# A Nanobody Against a Vagococcus DNA Topoisomerase, Round by Round

The target is a DNA topoisomerase from Vagococcus, and the sequence shown may be only one domain of it. Topoisomerases are the enzymes that relieve twisting and tangling in DNA.

Target sequence: MTKINFPKGAERYFINHNRWEAVKVMKTLYQSGYRWIARDYESESLMLYNLKPKKYMDISSWGYRESDYNNSMMAESIKNTDITEIRWKNQQPTDLGQFIKDNEVEESEWKRTRI

The binder is a nanobody, a single antibody domain that reads its target mainly through three loops, CDR1 to CDR3.

Starting nanobody: QVQLVESGGGLVQAGGSLRLSCAASGRTSSINAVGWFRQAQGKEREFVATILWSMGSTYYTNSVKGRFTISRDDATNTVYLQMNSLKPEDTAIYYCAANGNRGYVVPQNRRYYDYWGQGTQVTVSS

This is the structural model for those sequences.
Amino acid sequence: MTKINFPKGAERYFINHNRWEAVKVMKTLYQSGYRWIARDYESESLMLYNLKPKKYMDISSWGYRESDYNNSMMAESIKNTDITEIRWKNQQPTDLGQFIKDNEVEESEWKRTRI
Amino acid sequence: QVQLVESGGGLVQAGGSLRLSCAASGRTSSINAVGWFRQAQGKEREFVATILWSMGSTYYTNSVKGRFTISRDDATNTVYLQMNSLKPEDTAIYYCAANGNRGYVVPQNRRYYDYWGQGTQVTVSS
Repeated sequence: MTKINFPKGAERYFINHNRWEAVKVMKTLYQSGYRWIARDYESESLMLYNLKPKKYMDISSWGYRESDYNNSMMAESIKNTDITEIRWKNQQPTDLGQFIKDNEVEESEWKRTRI
Repeated sequence: QVQLVESGGGLVQAGGSLRLSCAASGRTSSINAVGWFRQAQGKEREFVATILWSMGSTYYTNSVKGRFTISRDDATNTVYLQMNSLKPEDTAIYYCAANGNRGYVVPQNRRYYDYWGQGTQVTVSS
């Protein structure tokens, strides 16, 4: 396997996260103001937004509305392939807070992995 | 203060392949996204593909998805567009474009790109 060089802090974009690792990152991003999550067509990454994104059929991707353009827009991504319920065919982006609540890990496992 | 130079265009038969290069120079540390747009004769410049610099996310117009691949090489500040299964309707001048000052882009909207190359001609014969 070829060694992959990353910019500092970029591993979440290139190294796959299982469900538990992805939810941990989601909790951190929620605290930073992210509120929406979606998956583009055939994407191996989840995209996260602070403002509700629009589905763009012309590029088969989610993205911010042009009417929301301003300095407040934020976006992040998490490479993940096993959260299959967040998918392109969904008519709406997923509410991040509700997704986190629905995907709580056991307290003991979560605390042990944080050490 | 960013300069973009495209290369790799040319004449190719339908079904063939080309790889375009976009070399960036100048204040390249400020680049947030690099993309490709194309303009066929008599048409408006249209979005083809973009790669976001830090996240590495890629976006494609639907007509090229599965056939074109955008990639980058940080060591040389060069972005590539690998074009496979070329069709006559891909014939256009291809422009490299970069966002260096706006934070997040709307990838398909050319107004979010501050720097533009001179273009390279791609001609696909039937």

Residues in both chains are numbered sequentially, so the nanobody numbers follow no antibody scheme. Structures and outcomes alike came from computation, including whether each change helped or hurt binding, and no experiment has checked them.

The target site is a mixed surface. A helix supplies Tyr13 and Phe14. Strands supply Ser45, Met47, Tyr56, Ser60, Ser61, Trp62, Glu76 and Ser77. Loops add Asp40, Ser43, Asp58, Ile59, Tyr64, Glu66, Tyr69, Asn70 and Ala75, among others. It offers greasy and aromatic patches, with acidic groups between them.

In the starting model, the nanobody's Met55 (CDR2) sat against target Tyr13, Met47, Ala75 and Glu76. Its framework Asn62 and Lys65 bonded to the target's backbone around Met57 to Ile59. From CDR3, Tyr104, Gln108, Asn109 and Tyr112 reached Tyr64, Ile59, Glu66 and Tyr69.

## Round 1: Gln108 and Arg111

Two CDR3 substitutions came together: asparagine in place of Gln108, and phenylalanine in place of Arg111. Gln108 had rested against target Ile59, while Arg111 only grazed Tyr69.

The modelled interface deteriorated, and the start remained the running best. The model could not place either new side chain reliably, so there were no new contacts to read. Asparagine is shorter than glutamine, and phenylalanine gives up arginine's positive charge near an acidic surface. Either may have mattered, but the pair was not separated.

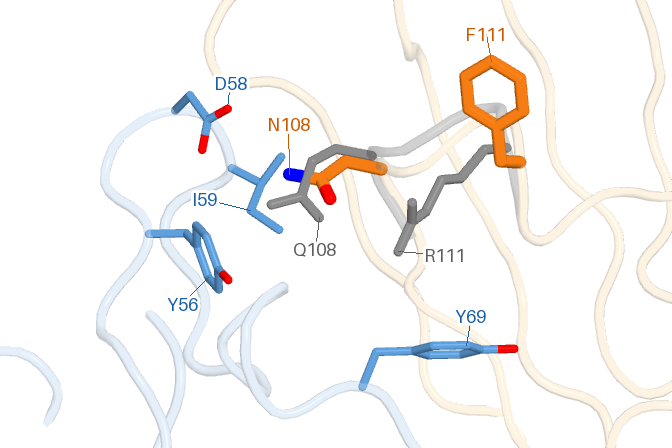
Phenylalanine at 111 and asparagine at 108, laid onto the earlier design's pose: old side chains in gray, new ones in orange, and target Tyr56, Asp58, Ile59 and Tyr69 in blue. Throughout, dashed lines are the polar contacts of just the one model drawn; the text follows the consensus of the predictions, so the two can differ.

## Round 2: Gly56

Next, proline took the place of Gly56 in CDR2. With no side chain, the glycine had made only slight contact with target Phe14.

Computed binding went up, and Pro56 was carried forward. The proline lay against both Tyr13 and Phe14, probably because it offered a nonpolar surface to two aromatic residues. CDR3 contacts appeared as well: Val105 against Tyr69, Val106 against Glu66, and a hydrogen bond from Gln108 to Asp58.

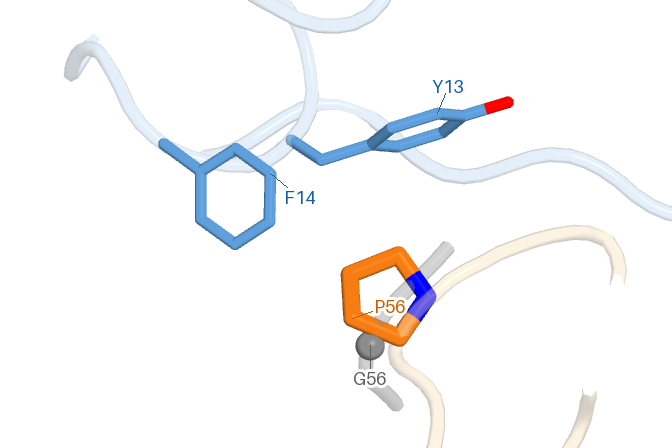
Proline in place of Gly56, with target Tyr13 and Phe14.

## Round 3: Tyr104

This substitution put leucine in place of Tyr104 in CDR3. In the running best, the tyrosine made only glancing contact with target Tyr64 and Met73.

The modelled interface improved again, so Leu104 joined Pro56 in the running best. Yet the leucine had no steady contact with the target at all. The contacts do not explain the gain.

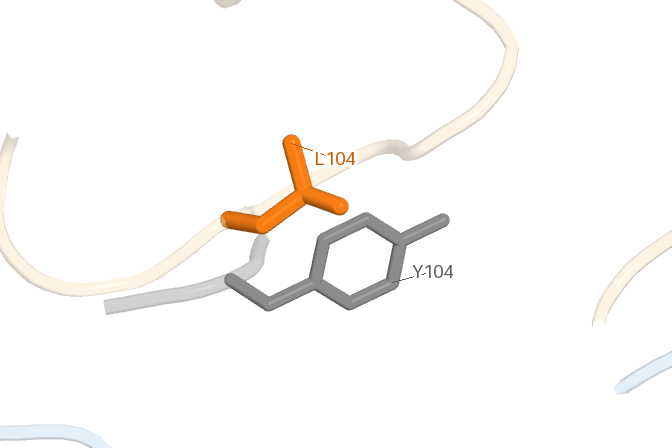
Leucine in place of Tyr104; no target residue is close enough to be drawn.

## Round 4: Tyr59 and Arg111

Two substitutions were paired here: threonine in place of Tyr59 in CDR2, and lysine in place of Arg111 in CDR3. Tyr59 had covered target Ser61, and Arg111 sat at the edge of Glu66.

Computed binding went down, and neither change was kept. Lys111 did form a salt bridge with Glu66, as its positive charge would allow. Thr59 moved its contact from Ser61 to Ile59. The smaller threonine may have cost more than the lysine returned, though the two were never tested apart.

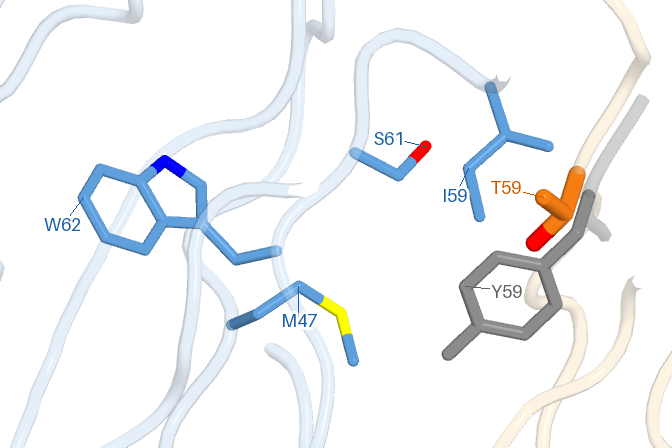
Threonine in place of Tyr59, with target Met47, Ile59, Ser61 and Trp62.

## Round 5: Pro56

Position 56 came back, this time with leucine in place of Pro56. The proline was resting against target Tyr13.

The modelled interface deteriorated, and Pro56 stayed. Leu56 kept only a faint touch on Phe14 and lost Tyr13. Both residues are nonpolar, so greasiness alone was evidently not enough; the leucine's different shape may have suited the spot less well.

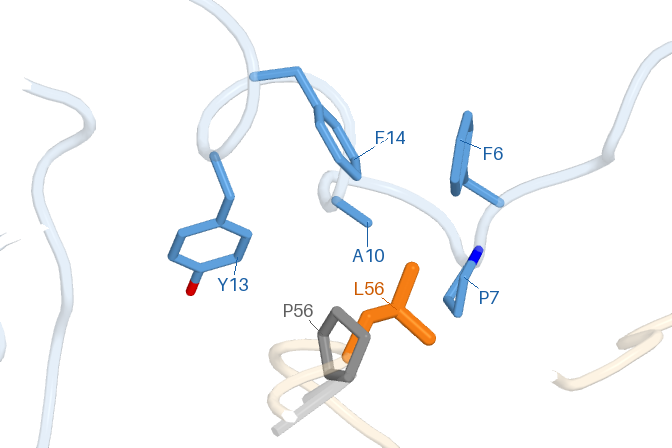
Leucine in place of Pro56, with target Phe6, Pro7, Ala10, Tyr13 and Phe14.

## Round 6: Val106

In CDR3, proline replaced Val106, which had nestled against target Tyr56 and Glu66.

Computed binding fell sharply, and Val106 was retained. The model gave no reliable placement for the proline, so its contacts could not be compared. Proline restricts the backbone, which may have disturbed the loop's shape here.

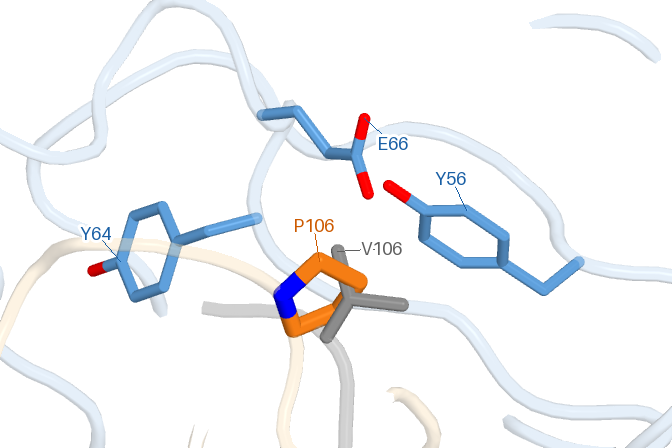
Proline in place of Val106, laid onto the earlier design's pose, with target Tyr56, Tyr64 and Glu66.

## Round 7: Ser57

Tyrosine then took the place of Ser57 in CDR2. The small serine had just brushed target Met47.

The modelled interface improved, and Tyr57 entered the running best beside Pro56 and Leu104. The tyrosine lay on Met47 and formed a hydrogen bond with Asp40, while neighboring Met55 picked up contact with Ser77. A larger side chain with both an aromatic ring and a polar hydroxyl probably suited this mix of greasy and acidic residues.

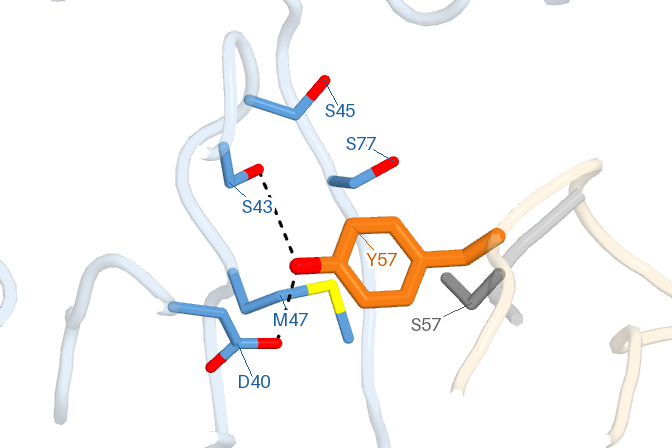
Tyrosine in place of Ser57, with target Asp40, Ser43, Ser45, Met47 and Ser77.

## Round 8: Ser54 and Leu104

Glycine went in at two places: for Ser54 in CDR2 and for Leu104 in CDR3. Ser54 had lightly touched target Tyr13, and Leu104 had no steady contact.

Computed binding went down, and the running best stood. Gly54 lost its touch on Tyr13, while Gly104 only skimmed Tyr64 and Met73. The wider loss was at Val105, which let go of Tyr64, Glu66 and Tyr69. Glycine's flexibility may have loosened CDR3, but the pairing leaves the blame unassigned.

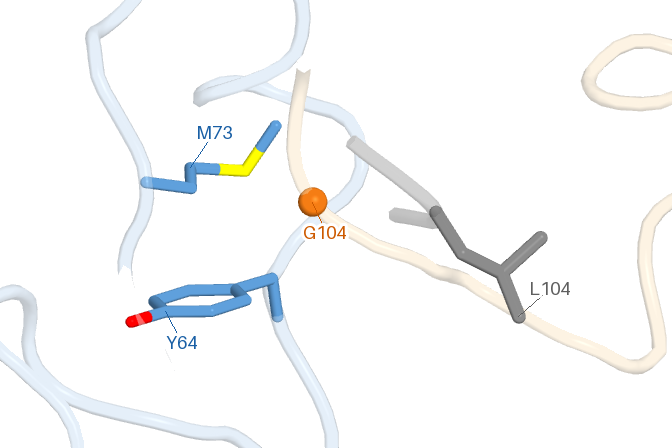
Glycine in place of Leu104, with target Tyr64 and Met73.

## Round 9: Tyr57

Isoleucine was now tried in place of Tyr57, whose contacts were the hydrogen bond to target Asp40 and the packing on Met47.

The modelled interface deteriorated badly, so Tyr57 remained. Isoleucine still covered Met47 but, being nonpolar, could not bond to Asp40. Met55 also lost Ala75, Glu76 and Ser77. New hydrogen bonds from Asn62 and Lys65 to the backbone of Ser60 did not make up the difference.

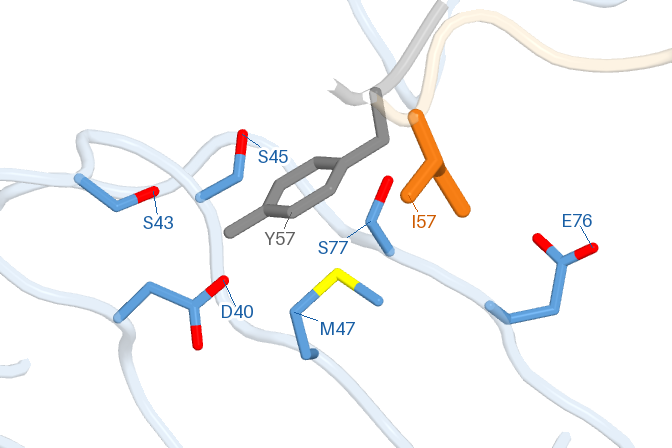
Isoleucine in place of Tyr57, with target Asp40, Ser43, Ser45, Met47, Glu76 and Ser77.

## Round 10: Met55

Glycine replaced Met55, the CDR2 residue buried among target Tyr13, Met47, Ala75, Glu76 and Ser77.

Computed binding dropped steeply, and Met55 was kept. Gly55 retained only a trace of contact with Tyr13, and Val105 lost Glu66, though Asn62 gained contact with Asp58. The likely reason is simple: glycine has no side chain to fill the space methionine had occupied.

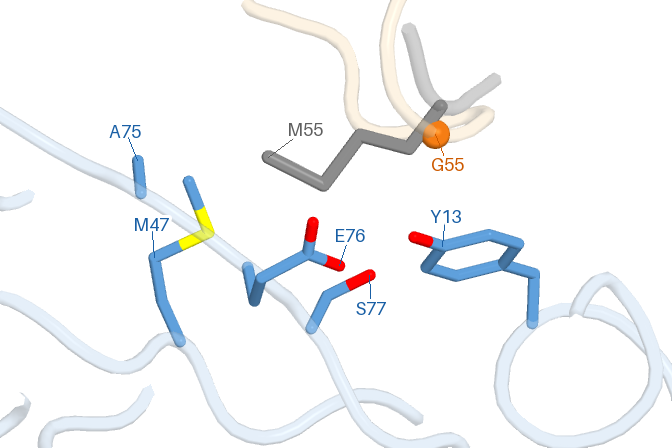
Glycine in place of Met55, with target Tyr13, Met47, Ala75, Glu76 and Ser77.

## Round 11: Ser54 and Pro56

Two CDR2 substitutions arrived together: arginine in place of Ser54, and glutamine in place of Pro56. Ser54 had slight contact with target Tyr13; Pro56 lay against Tyr13 and Phe14.

The modelled interface improved, and both were carried forward with Leu104 and Tyr57. Arg54 formed a salt bridge with Glu76, and both packed on and hydrogen-bonded to Tyr13. Gln56 kept Phe14, and Tyr57 gained Ser45. Asn62 lost Ile59 and Val105 lost Glu66. Arginine's charge opposite Glu76 is a plausible source of the gain, but glutamine's share is unknown.

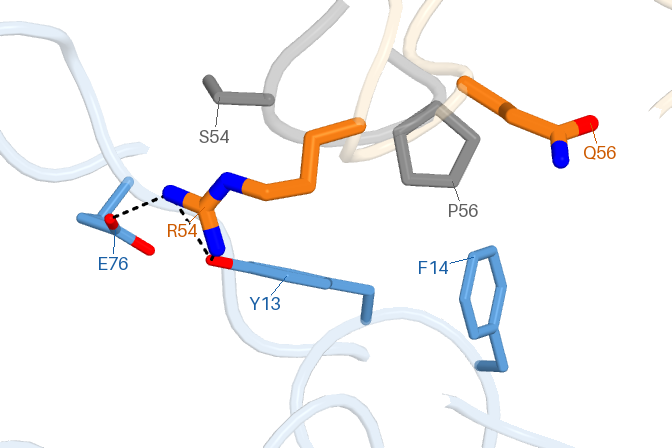
Arginine in place of Ser54 and glutamine in place of Pro56, with target Tyr13, Phe14 and Glu76.

## Round 12: Arg102 and Tyr112

In CDR3, threonine replaced Arg102 and leucine replaced Tyr112. Arg102 had lain on target Tyr69 and bonded to Asn70. Tyr112 had packed on Glu66 and Tyr69, with a hydrogen bond to Glu66.

Computed binding went down, and both originals stayed. Thr102 only skimmed Asn70 and Asn71, and Leu112 held Tyr69 but not Glu66. Nearby, the hydrogen bond from Gln108 to Asp58 disappeared. Both new side chains were smaller and made fewer contacts, so the loss could not be pinned on one.

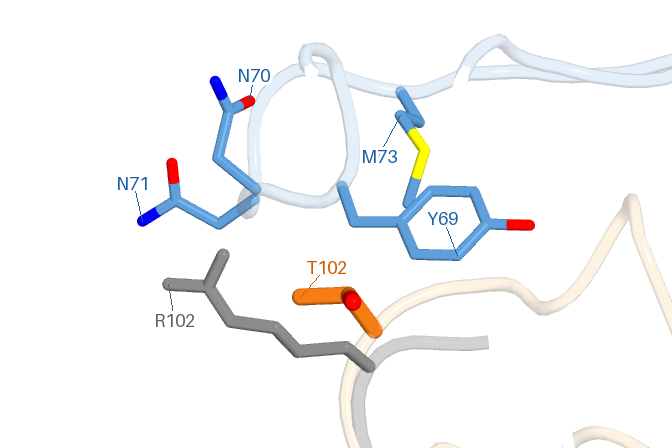
Threonine in place of Arg102, with target Tyr69, Asn70, Asn71 and Met73.

## Round 13: Tyr112 to alanine

Alanine then replaced Tyr112 by itself, putting the same contacts with target Glu66 and Tyr69 at stake.

The modelled interface deteriorated, and Tyr112 held its place. Ala112 had no steady contact with the target, and Arg102 lost its hydrogen bond to Asn70. Alanine was probably too small to cover Tyr69 and Glu66.

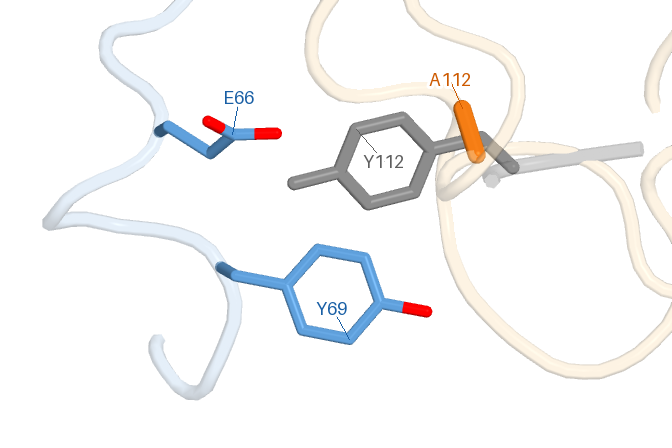
Alanine in place of Tyr112, with target Glu66 and Tyr69.

## Round 14: Tyr57 to methionine

Methionine was tried in place of Tyr57, which by now bonded to target Asp40 and Ser43 and packed on Ser45 and Met47.

Computed binding fell heavily, leaving Tyr57 in the running best. Met57 lay against Met47 and Ala75, but both of the tyrosine's hydrogen bonds were gone, as was the one from Tyr112 to Glu66. As with isoleucine, a greasy side chain kept Met47 but apparently could not replace tyrosine's polar contacts.

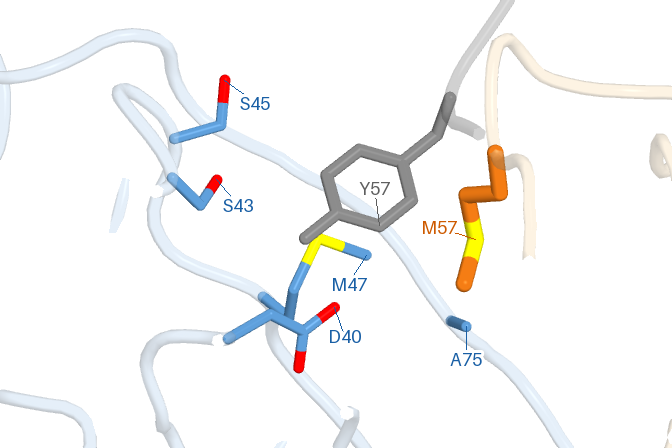
Methionine in place of Tyr57, with target Asp40, Ser43, Ser45, Met47 and Ala75.

## Round 15: Tyr112 to phenylalanine

Phenylalanine in place of Tyr112 removed just the hydroxyl, leaving the ring that lay on target Glu66 and Tyr69.

Computed binding was essentially unchanged, and the running best stayed as it was. Phe112 kept both packing contacts but lost the hydrogen bond to Glu66, and Arg102 again lost Asn70. The aromatic ring probably did most of the work here, with the hydroxyl adding little.

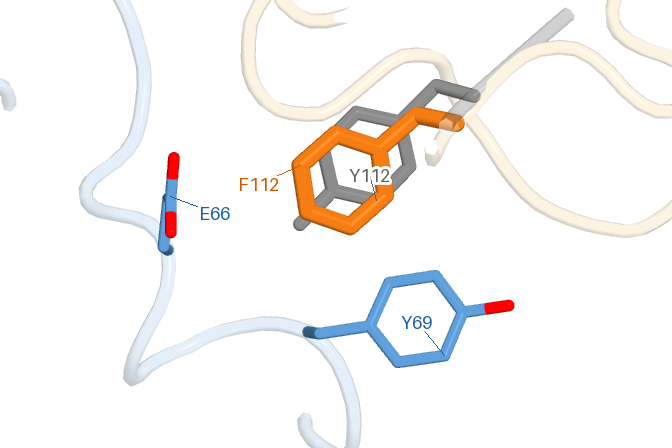
Phenylalanine in place of Tyr112, with target Glu66 and Tyr69.

## Round 16: Arg54 and Tyr57

Serine replaced both Arg54 and Tyr57. Arg54 had held target Tyr13 and Glu76, while Tyr57 had engaged Asp40, Ser43, Ser45 and Met47.

The modelled interface deteriorated severely, and neither serine was kept. Ser54 had no steady contact and Ser57 only a slight one with Met47. Serine is small and uncharged, so it could supply neither arginine's charge nor tyrosine's bulk. The two losses were not separated.

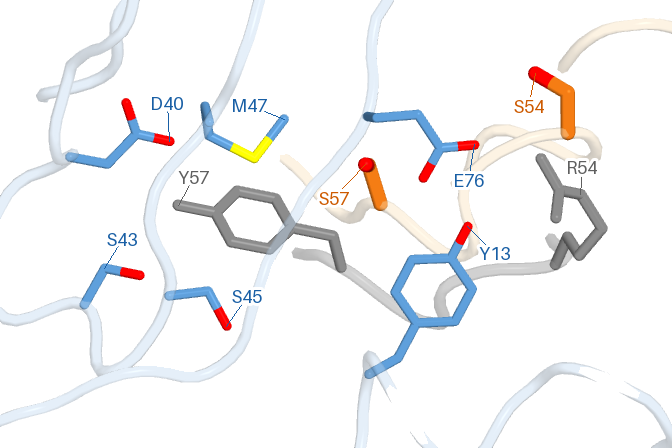
Serine in place of Tyr57 and of Arg54, with target Tyr13, Asp40, Ser43, Ser45, Met47 and Glu76.

## Where the design ended

The overall best was the design from Round 11. It differed from the start by Arg54, Gln56, Tyr57 and Leu104, and its predicted binding ranked far better.

Final nanobody: QVQLVESGGGLVQAGGSLRLSCAASGRTSSINAVGWFRQAQGKEREFVATILWRMQYTYYTNSVKGRFTISRDDATNTVYLQMNSLKPEDTAIYYCAANGNRGLVVPQNRRYYDYWGQGTQVTVSS

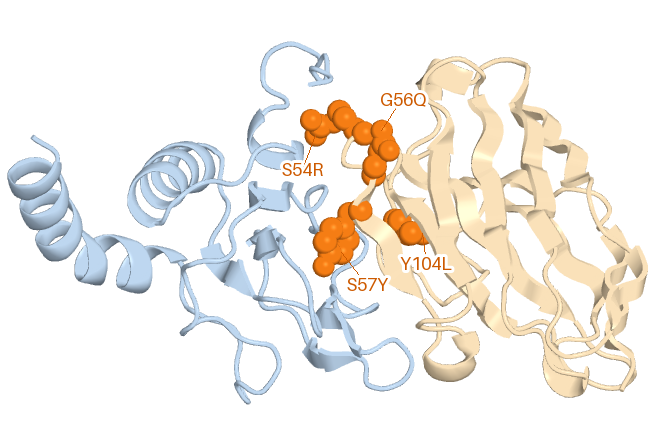
The whole final complex, with the target in pale blue, the nanobody in pale orange, and the side chains that differ from the start as orange spheres.

## What this target wants from a binder

The predictions favored a CDR2 that filled the groove between the target's helix and strands. Position 57 wanted tyrosine: isoleucine and methionine were both far worse, though each still reached Met47. Position 55 wanted a side chain with methionine's bulk, not glycine. At 54, a positive charge facing Glu76 looked favorable, though arginine was only ever tested alongside other changes. Position 56 accepted proline, and later glutamine in company with Arg54, while leucine did worse than proline.

In CDR3, the predictions favored an aromatic ring at 112, where phenylalanine matched tyrosine and alanine did not. They also favored valine over proline at 106. Leucine beat tyrosine at 104 for reasons the contacts did not show. Tyr59, Arg102, Gln108 and Arg111 were best left alone on this evidence, but each was changed only as part of a pair, so that advice is tentative.

The things to avoid were small residues where the interface needed bulk, greasy replacements where a polar group met Asp40, and proline at position 106.